The target was a DUF2442 domain-containing protein from Bacillales.

Target sequence: MKVTSLFTVKFKLILEFGNGEYRLLDIKQFLRDDKGKLAEVRDNIDMFQTAMLDNVAGTVVWENGVDFEPEHLYSESVNIDHILVNEEMKRGQYYLLRMMNDFIKEQEKQKRERGE

Starting nanobody, numbered sequentially rather than by an antibody scheme: QVQLVESGGGLVQAGGSLRLSCAASGITVSNYEMAWYRQDPGKQRALVARIHIDGSIKYDDSVKGRFTISRDNAKNTVHLQMNSLKPEDTAVYYCNALDVPTRLAYWGQGTQVTVSS

Backbone model:
């Protein structure tokens, strides 16, 4: 099962999978016993936010070289489809949440650059 | 269709220089986060250098002062000038373009850099 889109909220991945499911992965829990570069993804918000989609491999990769098997991301995440209103609007609501999250991140970045 | 084509790799002696080029099509390099990654045999790809949309630059600590990333918007290319090369710099180097809103990464085919002692 492959990842087809993603966005991040704090140390959580919000994932869309090829079977139409939306799932949440809590990186702090997922990597709770890990060390090294994995701990960097878990503990450093700047490294965590470098998450990007490799749509060929169907997985998430980070700047420090961390990635995971797609099947691990699927099995360790929690289905969140039930939070969405209904099946017909599910994808649209996912993109609205993603857009709102991107707006919030941009506002926080601009506050830091202004010294607020 | 997005394509990234790397060139400029090869075999060079330690202390030498190489200039890598990434020719982009299907995107405008000034609208993307452009980067060079490296992949060592048996390892995952890791960031070497990034040039952000606003022109700010990030380097991996191991290459600071030796490598320079640059963007040529007129030619729609990104370059990595690699000076004072060491055997440890031996790797396949990949051009990377990141679409910030979607976090979708595009990759080139890679170019081999081999530094002999």
């Amino acid at each position: 099962m492959k990842v087809t889109s993603l966005f991040t909220v704090k140390f959580k991945l919000i994932l869309e999978f090829g079977n139409g499911e939306y799932r949440l992965l809590d990186i702090k829990q997922f990597l709770r016993d890990d060390k090294g570069k994995l701990a960097e993804v878990r503990d450093n918000i700047d490294m965590f936010q470098t998450a990007m989609l490799d749509n060929v491999a169907g997985t998430v990769v980070w700047e420090n070289g961390v990635d995971f098997e797609p099947e691990h991301l699927y099995s360790e995440s929690v289905n969140i489809d039930h939070i969405l209103v209904n099946e017909e609007m599910k994808r649209g609501q996912y993109y609205l949440l993603r857009m709102m999250n991107d707006f919030i991140k941009e506002q926080e970045k601009q506050k830091r650059e202004r010294g607020e | 269709q997005v394509q990234l084509v790397e060139s400029g790799g090869g075999l060079v002696q330690a202390g030498g220089s190489l200039r890598l080029s990434c020719a982009a099509s299907g995107i405008t390099v000034s609208n993307y986060e452009m980067a060079w990654y490296r992949q060592d045999p048996g390892k995952q790809r890791a960031l070497v250098a990034r040039i952000h949309i606003d022109g700010s630059i990030k380097y991996d600590d191991s290459v600071k002062g030796r490598f320079t990333i640059s963007r040529d918007n007129a030619k729609n290319t990104v370059h990595l000038q690699m000076n004072s090369l060491k055997p440890e710099d031996t790797a396949v180097y990949y051009c990377n373009a990141l679409d910030v809103p979607t976090r979708l990464a595009y990759w080139g085919q890679g170019t081999q850099v081999t530094v002999s002692s």

Every structure and binding effect described here was predicted by computation, and none was measured.

The first step made p.Ala105Val in the binder's CDR3, where alanine rested against target Met52 and shared a backbone hydrogen bond with target Leu53. The edit was predicted to weaken binding greatly and was dropped. The variant could not be placed reliably on the target. Valine's branched side chain probably crowded a spot where the two backbones ran close together.

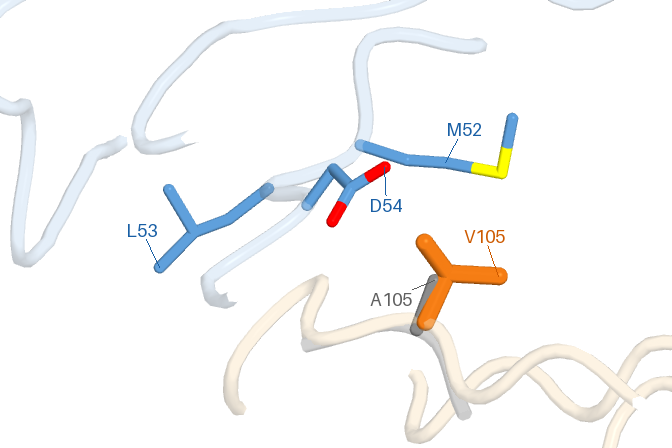
Close-up of p.Ala105Val, with the old side chain gray, the new one orange, and target Met52, Leu53 and Asp54 blue. Only one of the repeated predictions is pictured each time, with dashes for its possible hydrogen bonds; the description keeps to bonds found in a majority of the models.

Step two paired p.Val100Pro with p.Pro101Tyr in CDR3. Val100 had no persistent contact, and Pro101 only grazed target Arg98 and Asp102. Together the edits were predicted to strengthen binding, and this variant became the parent sequence, the running best on which further edits were made. The contacts stayed the same and did not explain the gain. Moving the proline may have favored a useful loop shape, but neither edit was tested alone.

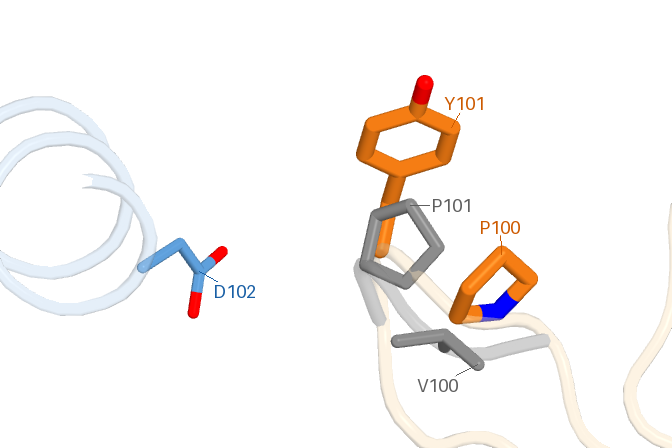
The edits p.Val100Pro and p.Pro101Tyr, with target Asp102.

Step three combined p.Arg50Leu in CDR2 with p.Leu98Pro in CDR3. Arg50 formed a salt bridge with target Glu63, while Leu98 lay against target Met52. Predicted binding weakened sharply, and the parent sequence stood. No dependable pose emerged. Leucine could not supply a salt bridge and proline may have distorted the loop, so either could have been responsible.

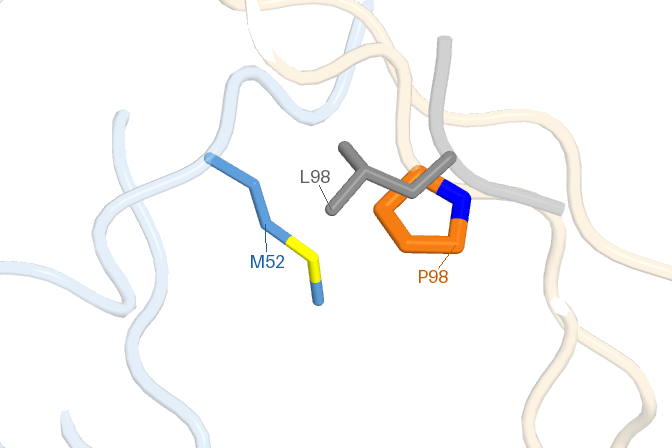
The p.Leu98Pro edit near target Met52, overlaid on the parent pose.

Next came p.Arg103Ile in CDR3. The arginine hydrogen-bonded to the backbone of target Gln49, Thr50 and Ala51, and its own backbone paired with target Leu53. This edit was predicted to weaken binding severely and was discarded. The binder's placement became uncertain, plausibly because a hydrocarbon side chain could not replace arginine's hydrogen bonds.

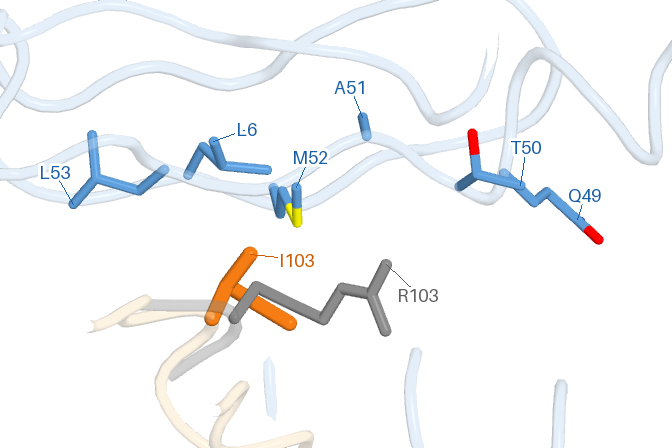
The p.Arg103Ile edit on the parent pose, with target Leu6 and Gln49 through Leu53.

Step five made two CDR3 edits, p.Tyr101His and p.Leu104Ser. Tyr101 brushed target Arg98 and Asp102, whereas Leu104 packed against target Leu53 and Asn55. The pair was predicted to weaken binding and was not kept. His101 retained the glancing contacts, but Ser104 scarcely reached its partners. Lost packing was the likelier cause, although histidine could have contributed.

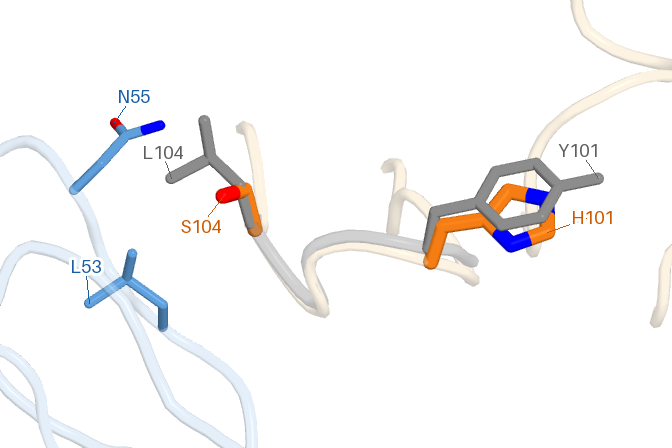
The edits p.Tyr101His and p.Leu104Ser, with target Leu53 and Asn55.

In step six, p.Glu33Asp shortened a CDR1 residue that had no lasting contact with the target. Predicted binding was essentially unchanged, and the parent sequence kept glutamate. Aspartate found no partner either, consistent with a conservative edit outside the interface.

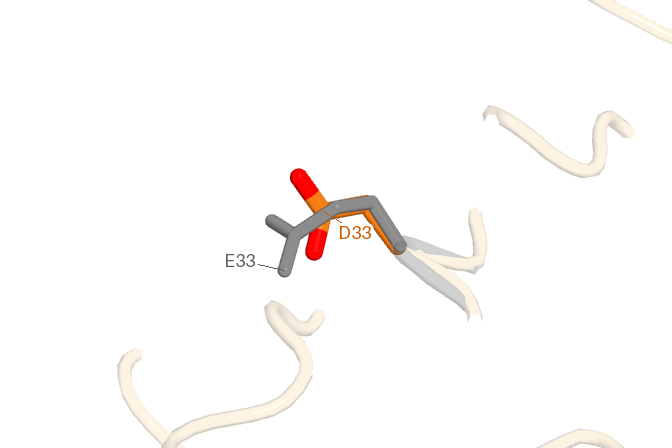
The p.Glu33Asp edit, with no target residue near enough to draw.

Step seven joined p.Tyr101Asn to p.Arg103Trp, altering both the light contact with target Arg98 and Asp102 and the side chain bonded to the target backbone at Gln49 through Ala51. A large weakening of binding was predicted, so both edits were dropped. No reliable complex was obtained. Losing arginine's hydrogen bonds was the likely cause, given the isoleucine result, though this step did not isolate it.

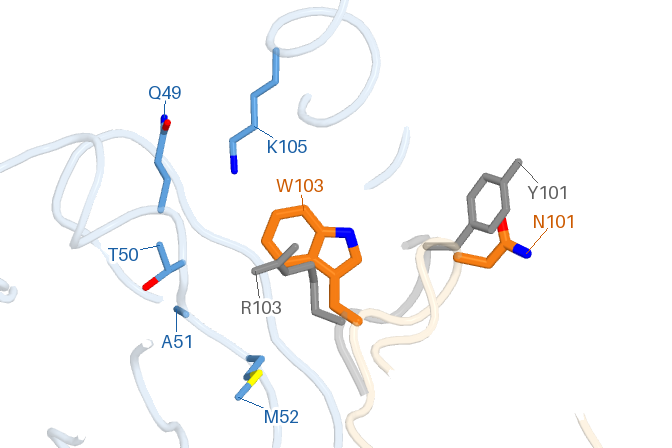
The edits p.Tyr101Asn and p.Arg103Trp on the parent pose, with target Gln49 through Met52 and Lys105.

Step eight introduced p.Leu98Met, at a contact with target Met52, and p.Arg103Leu, at the arginine that gripped the target backbone. These were predicted to weaken binding, leaving the parent sequence in place. Met98 still lay against target Met52. Leu103 kept the backbone bond to target Leu53 and gained packing against target Leu6, but the bonds to Gln49, Thr50 and Ala51 disappeared. The new hydrophobic contact apparently did not compensate, although methionine's own effect remained unknown.

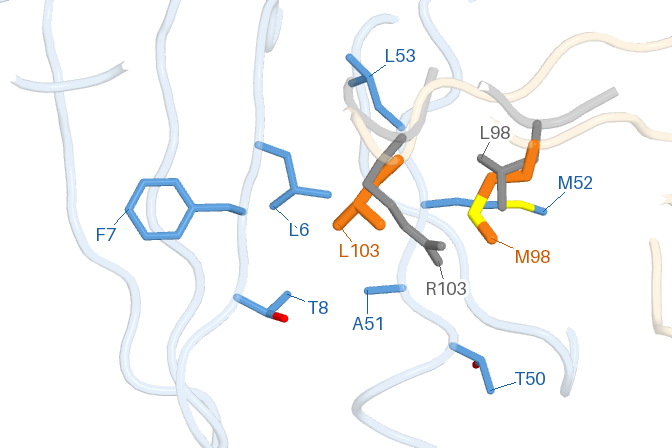
The edits p.Leu98Met and p.Arg103Leu, with target residues including Leu6, Met52 and Leu53.

In step nine, p.Tyr101Trp enlarged the ring that skimmed target Arg98 and Asp102. Binding was predicted to stay about the same, and tyrosine was retained. Tryptophan made the same faint contacts, suggesting that this peripheral site had room for a larger ring but little use for it.

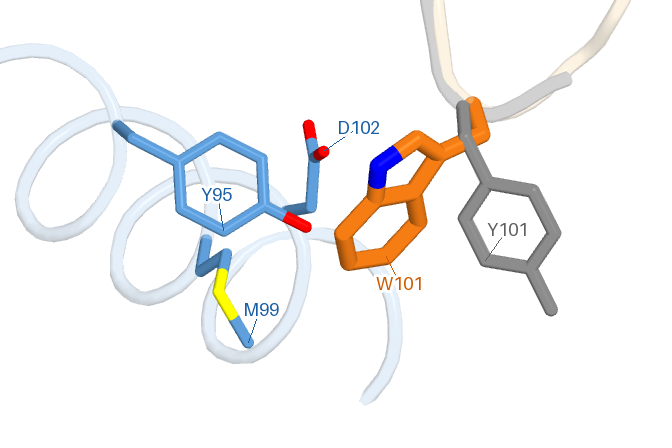
The p.Tyr101Trp edit, with target Tyr95, Met99 and Asp102.

Step ten, p.Leu104Gly, removed the side chain that leaned on target Leu53 and Asn55. It was predicted to weaken binding drastically and was set aside. The variant had no trustworthy pose. Beyond the lost packing, glycine may have loosened the backbone between binder residues 103 and 105, both of which bonded to target Leu53.

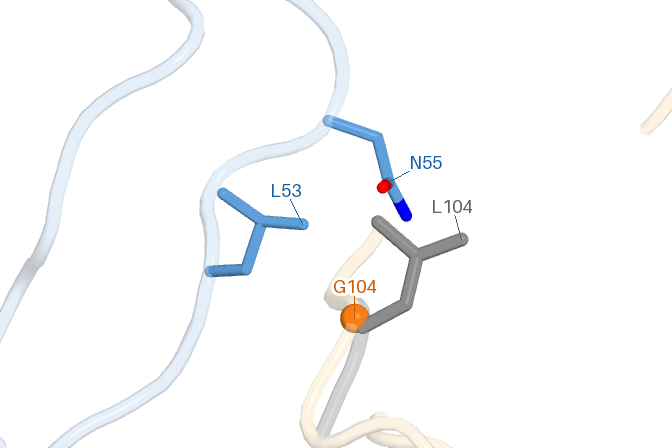
The p.Leu104Gly edit, with target Leu53 and Asn55.

Step eleven made p.Asp54Trp in the binder's CDR2, at a residue without a stable target contact. The prediction was weaker binding, and aspartate stayed. Tryptophan formed no stable contact either, so the contacts offered no explanation.

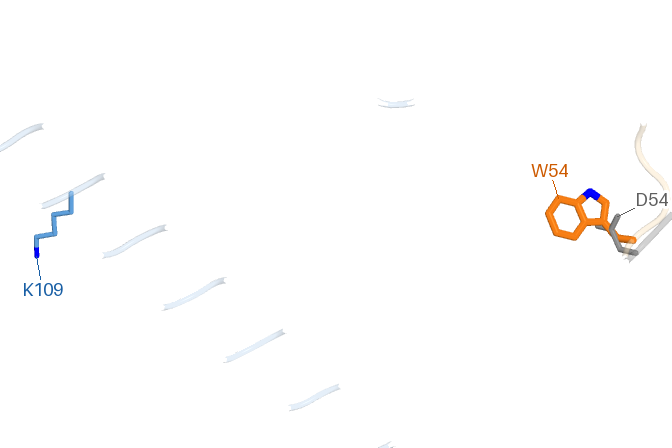
The binder edit p.Asp54Trp, with target Lys109.

With p.Tyr101Arg, step twelve put a positive charge where tyrosine lightly touched target Arg98 and Asp102. The edit was predicted to weaken binding and was not carried forward. Arginine touched the same pair just as lightly, leaving the cause unclear. Repulsion from target Arg98 and loss of the aromatic ring were both possibilities.

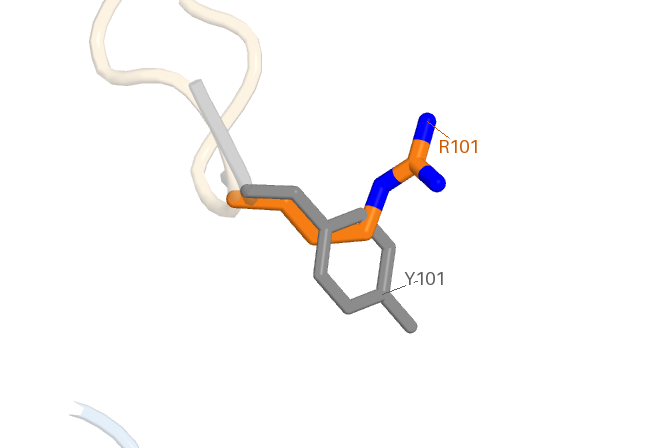
The p.Tyr101Arg edit, with no target residue within drawing range.

Step thirteen applied p.Lys58Asn to a CDR2 lysine that formed a salt bridge with target Glu63. Predicted binding weakened, so the parent sequence kept lysine. Asn58 had no sustained target contact, probably because it was shorter and lacked the charge that attracted the glutamate.

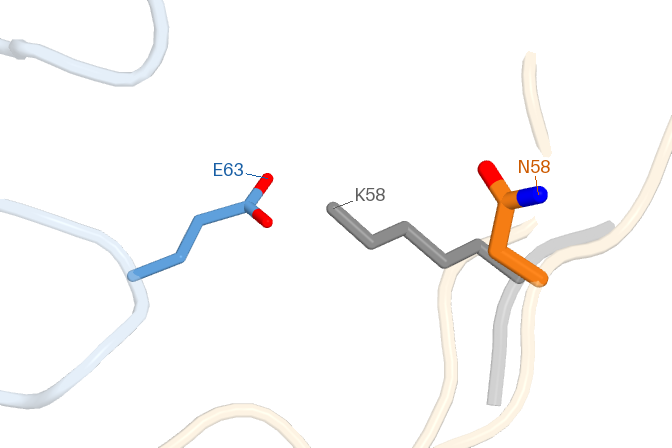
The p.Lys58Asn edit, with target Glu63.

Step fourteen, p.His52Lys, changed a CDR2 residue that had no regular partner on the target. It was predicted to strengthen binding and entered the parent sequence. Lys52 had no regular partner either, so direct contacts did not account for the gain. Longer-range attraction to acidic target residues was conceivable but unproven.

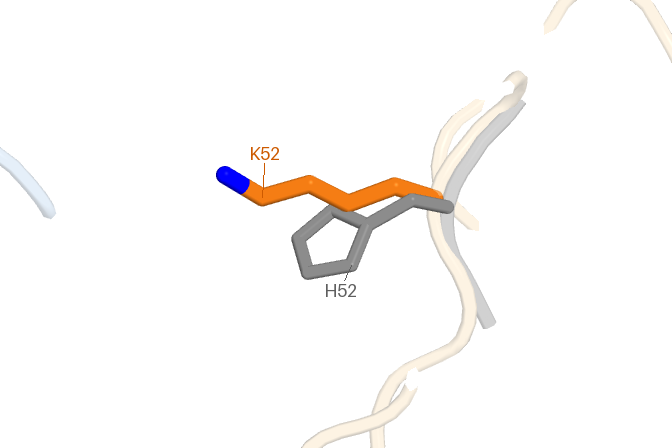
The p.His52Lys edit, with no target residue close enough to show.

Step fifteen combined p.Arg50Ala, at the salt bridge to target Glu63, with p.Thr102Asn, at a CDR3 residue that grazed target Leu6. Against the new parent sequence, binding was predicted to be far weaker, and neither edit was kept. The binder could not be positioned with confidence. The missing salt bridge was the more plausible cause, but the two effects were not separated.

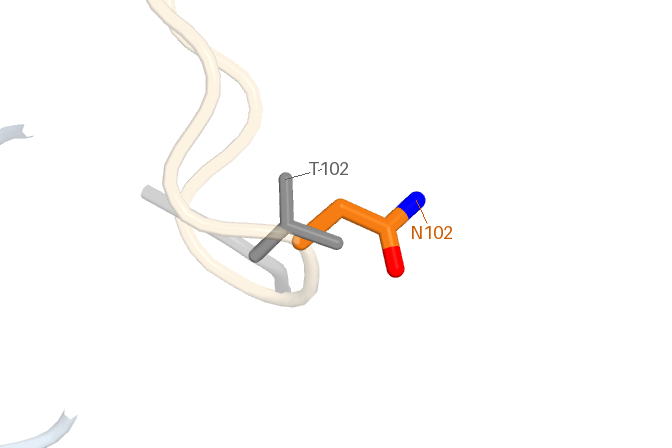
The p.Thr102Asn edit on the parent pose, with no target residue near enough to draw.

Step sixteen made p.Ala105Lys and p.Tyr106His in CDR3. Ala105 sat against target Met52 and bonded to the backbone of Leu53, while Tyr106 had no consistent contact. The edits were predicted to weaken binding greatly and were discarded. No credible pose resulted. As with valine, a larger side chain at 105 probably did not fit, though histidine's role was unresolved.

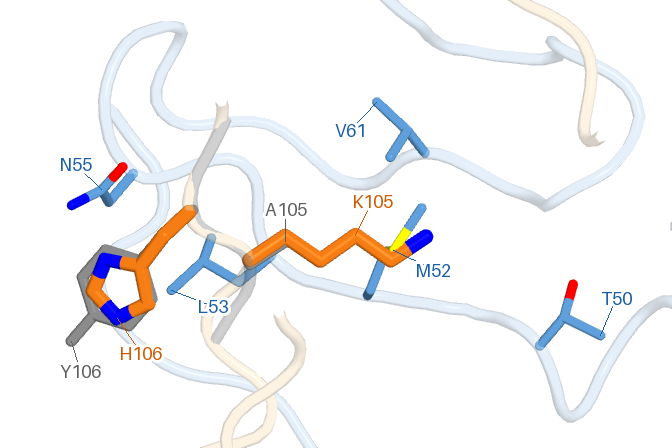
The edits p.Ala105Lys and p.Tyr106His on the parent pose, with target Thr50, Met52, Leu53, Asn55 and Val61.

Step seventeen paired p.Arg50Leu with p.Leu104Phe, changing the residues that bridged to target Glu63 and packed against target Leu53 and Asn55, respectively. Much weaker binding was predicted, and the parent sequence remained. Phe104 preserved both packing contacts, whereas Leu50 hardly reached Glu63. This pointed to the lost salt bridge, although Arg50 was never edited alone.

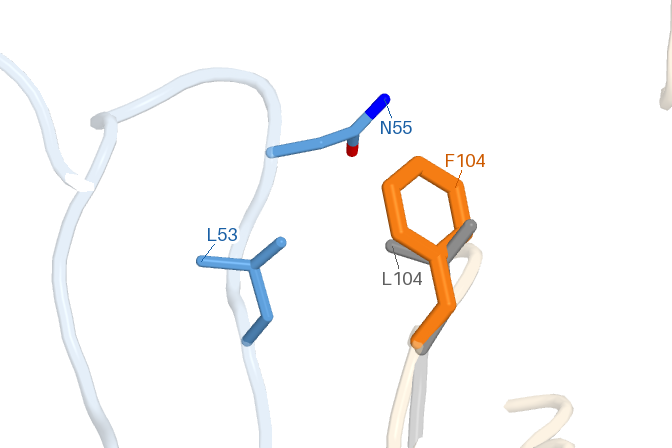
The p.Leu104Phe edit with target Leu53 and Asn55, the parent binder overlaid on the new pose.

The best design carried p.Val100Pro, p.Pro101Tyr and p.His52Lys: QVQLVESGGGLVQAGGSLRLSCAASGITVSNYEMAWYRQDPGKQRALVARIKIDGSIKYDDSVKGRFTISRDNAKNTVHLQMNSLKPEDTAVYYCNALDPYTRLAYWGQGTQVTVSS

It was predicted to bind far more strongly than the starting nanobody, with moderate confidence in the modelled interface.

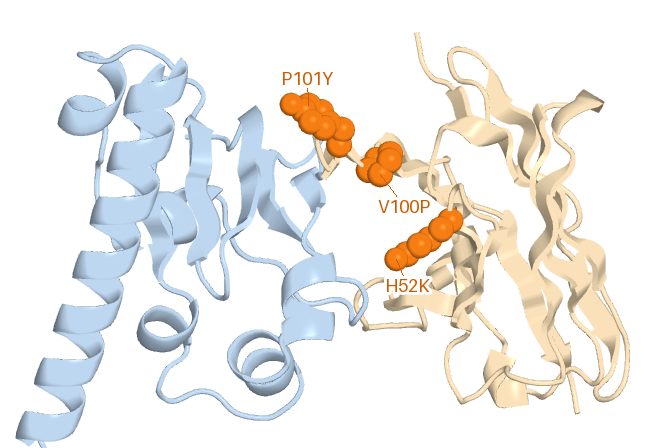
The whole final complex, with the target pale blue, the binder pale orange and the side chains that differ from the start as orange spheres.

For this target, the predictions favored a CDR3 whose backbone paired with target Leu53 through binder positions 103 and 105. That stretch fared best with arginine at 103 to bond to the target backbone, a substantial hydrophobic side chain such as leucine at 104, and a small alanine at 105. Binder Tyr37, Leu98, Ala105 and Trp107 clustered around target Met52, while the positive charges of binder Arg50 and Lys58 met target Glu63. The framework also supplied contacts that no edit tested: Gln44 with target Gly65 and Asp67, Arg45 with target Asp54, and Tyr37 and Leu47 with target Glu63.

The predictions argued against removing either charge beside target Glu63, making binder residue 103 hydrophobic, shrinking 104 or enlarging 105. They also disfavored tryptophan at binder position 54 and arginine at 101. The predicted gains came outside the main contacts, from lysine at 52 and from proline at 100 together with tyrosine at 101, where tryptophan served about equally well.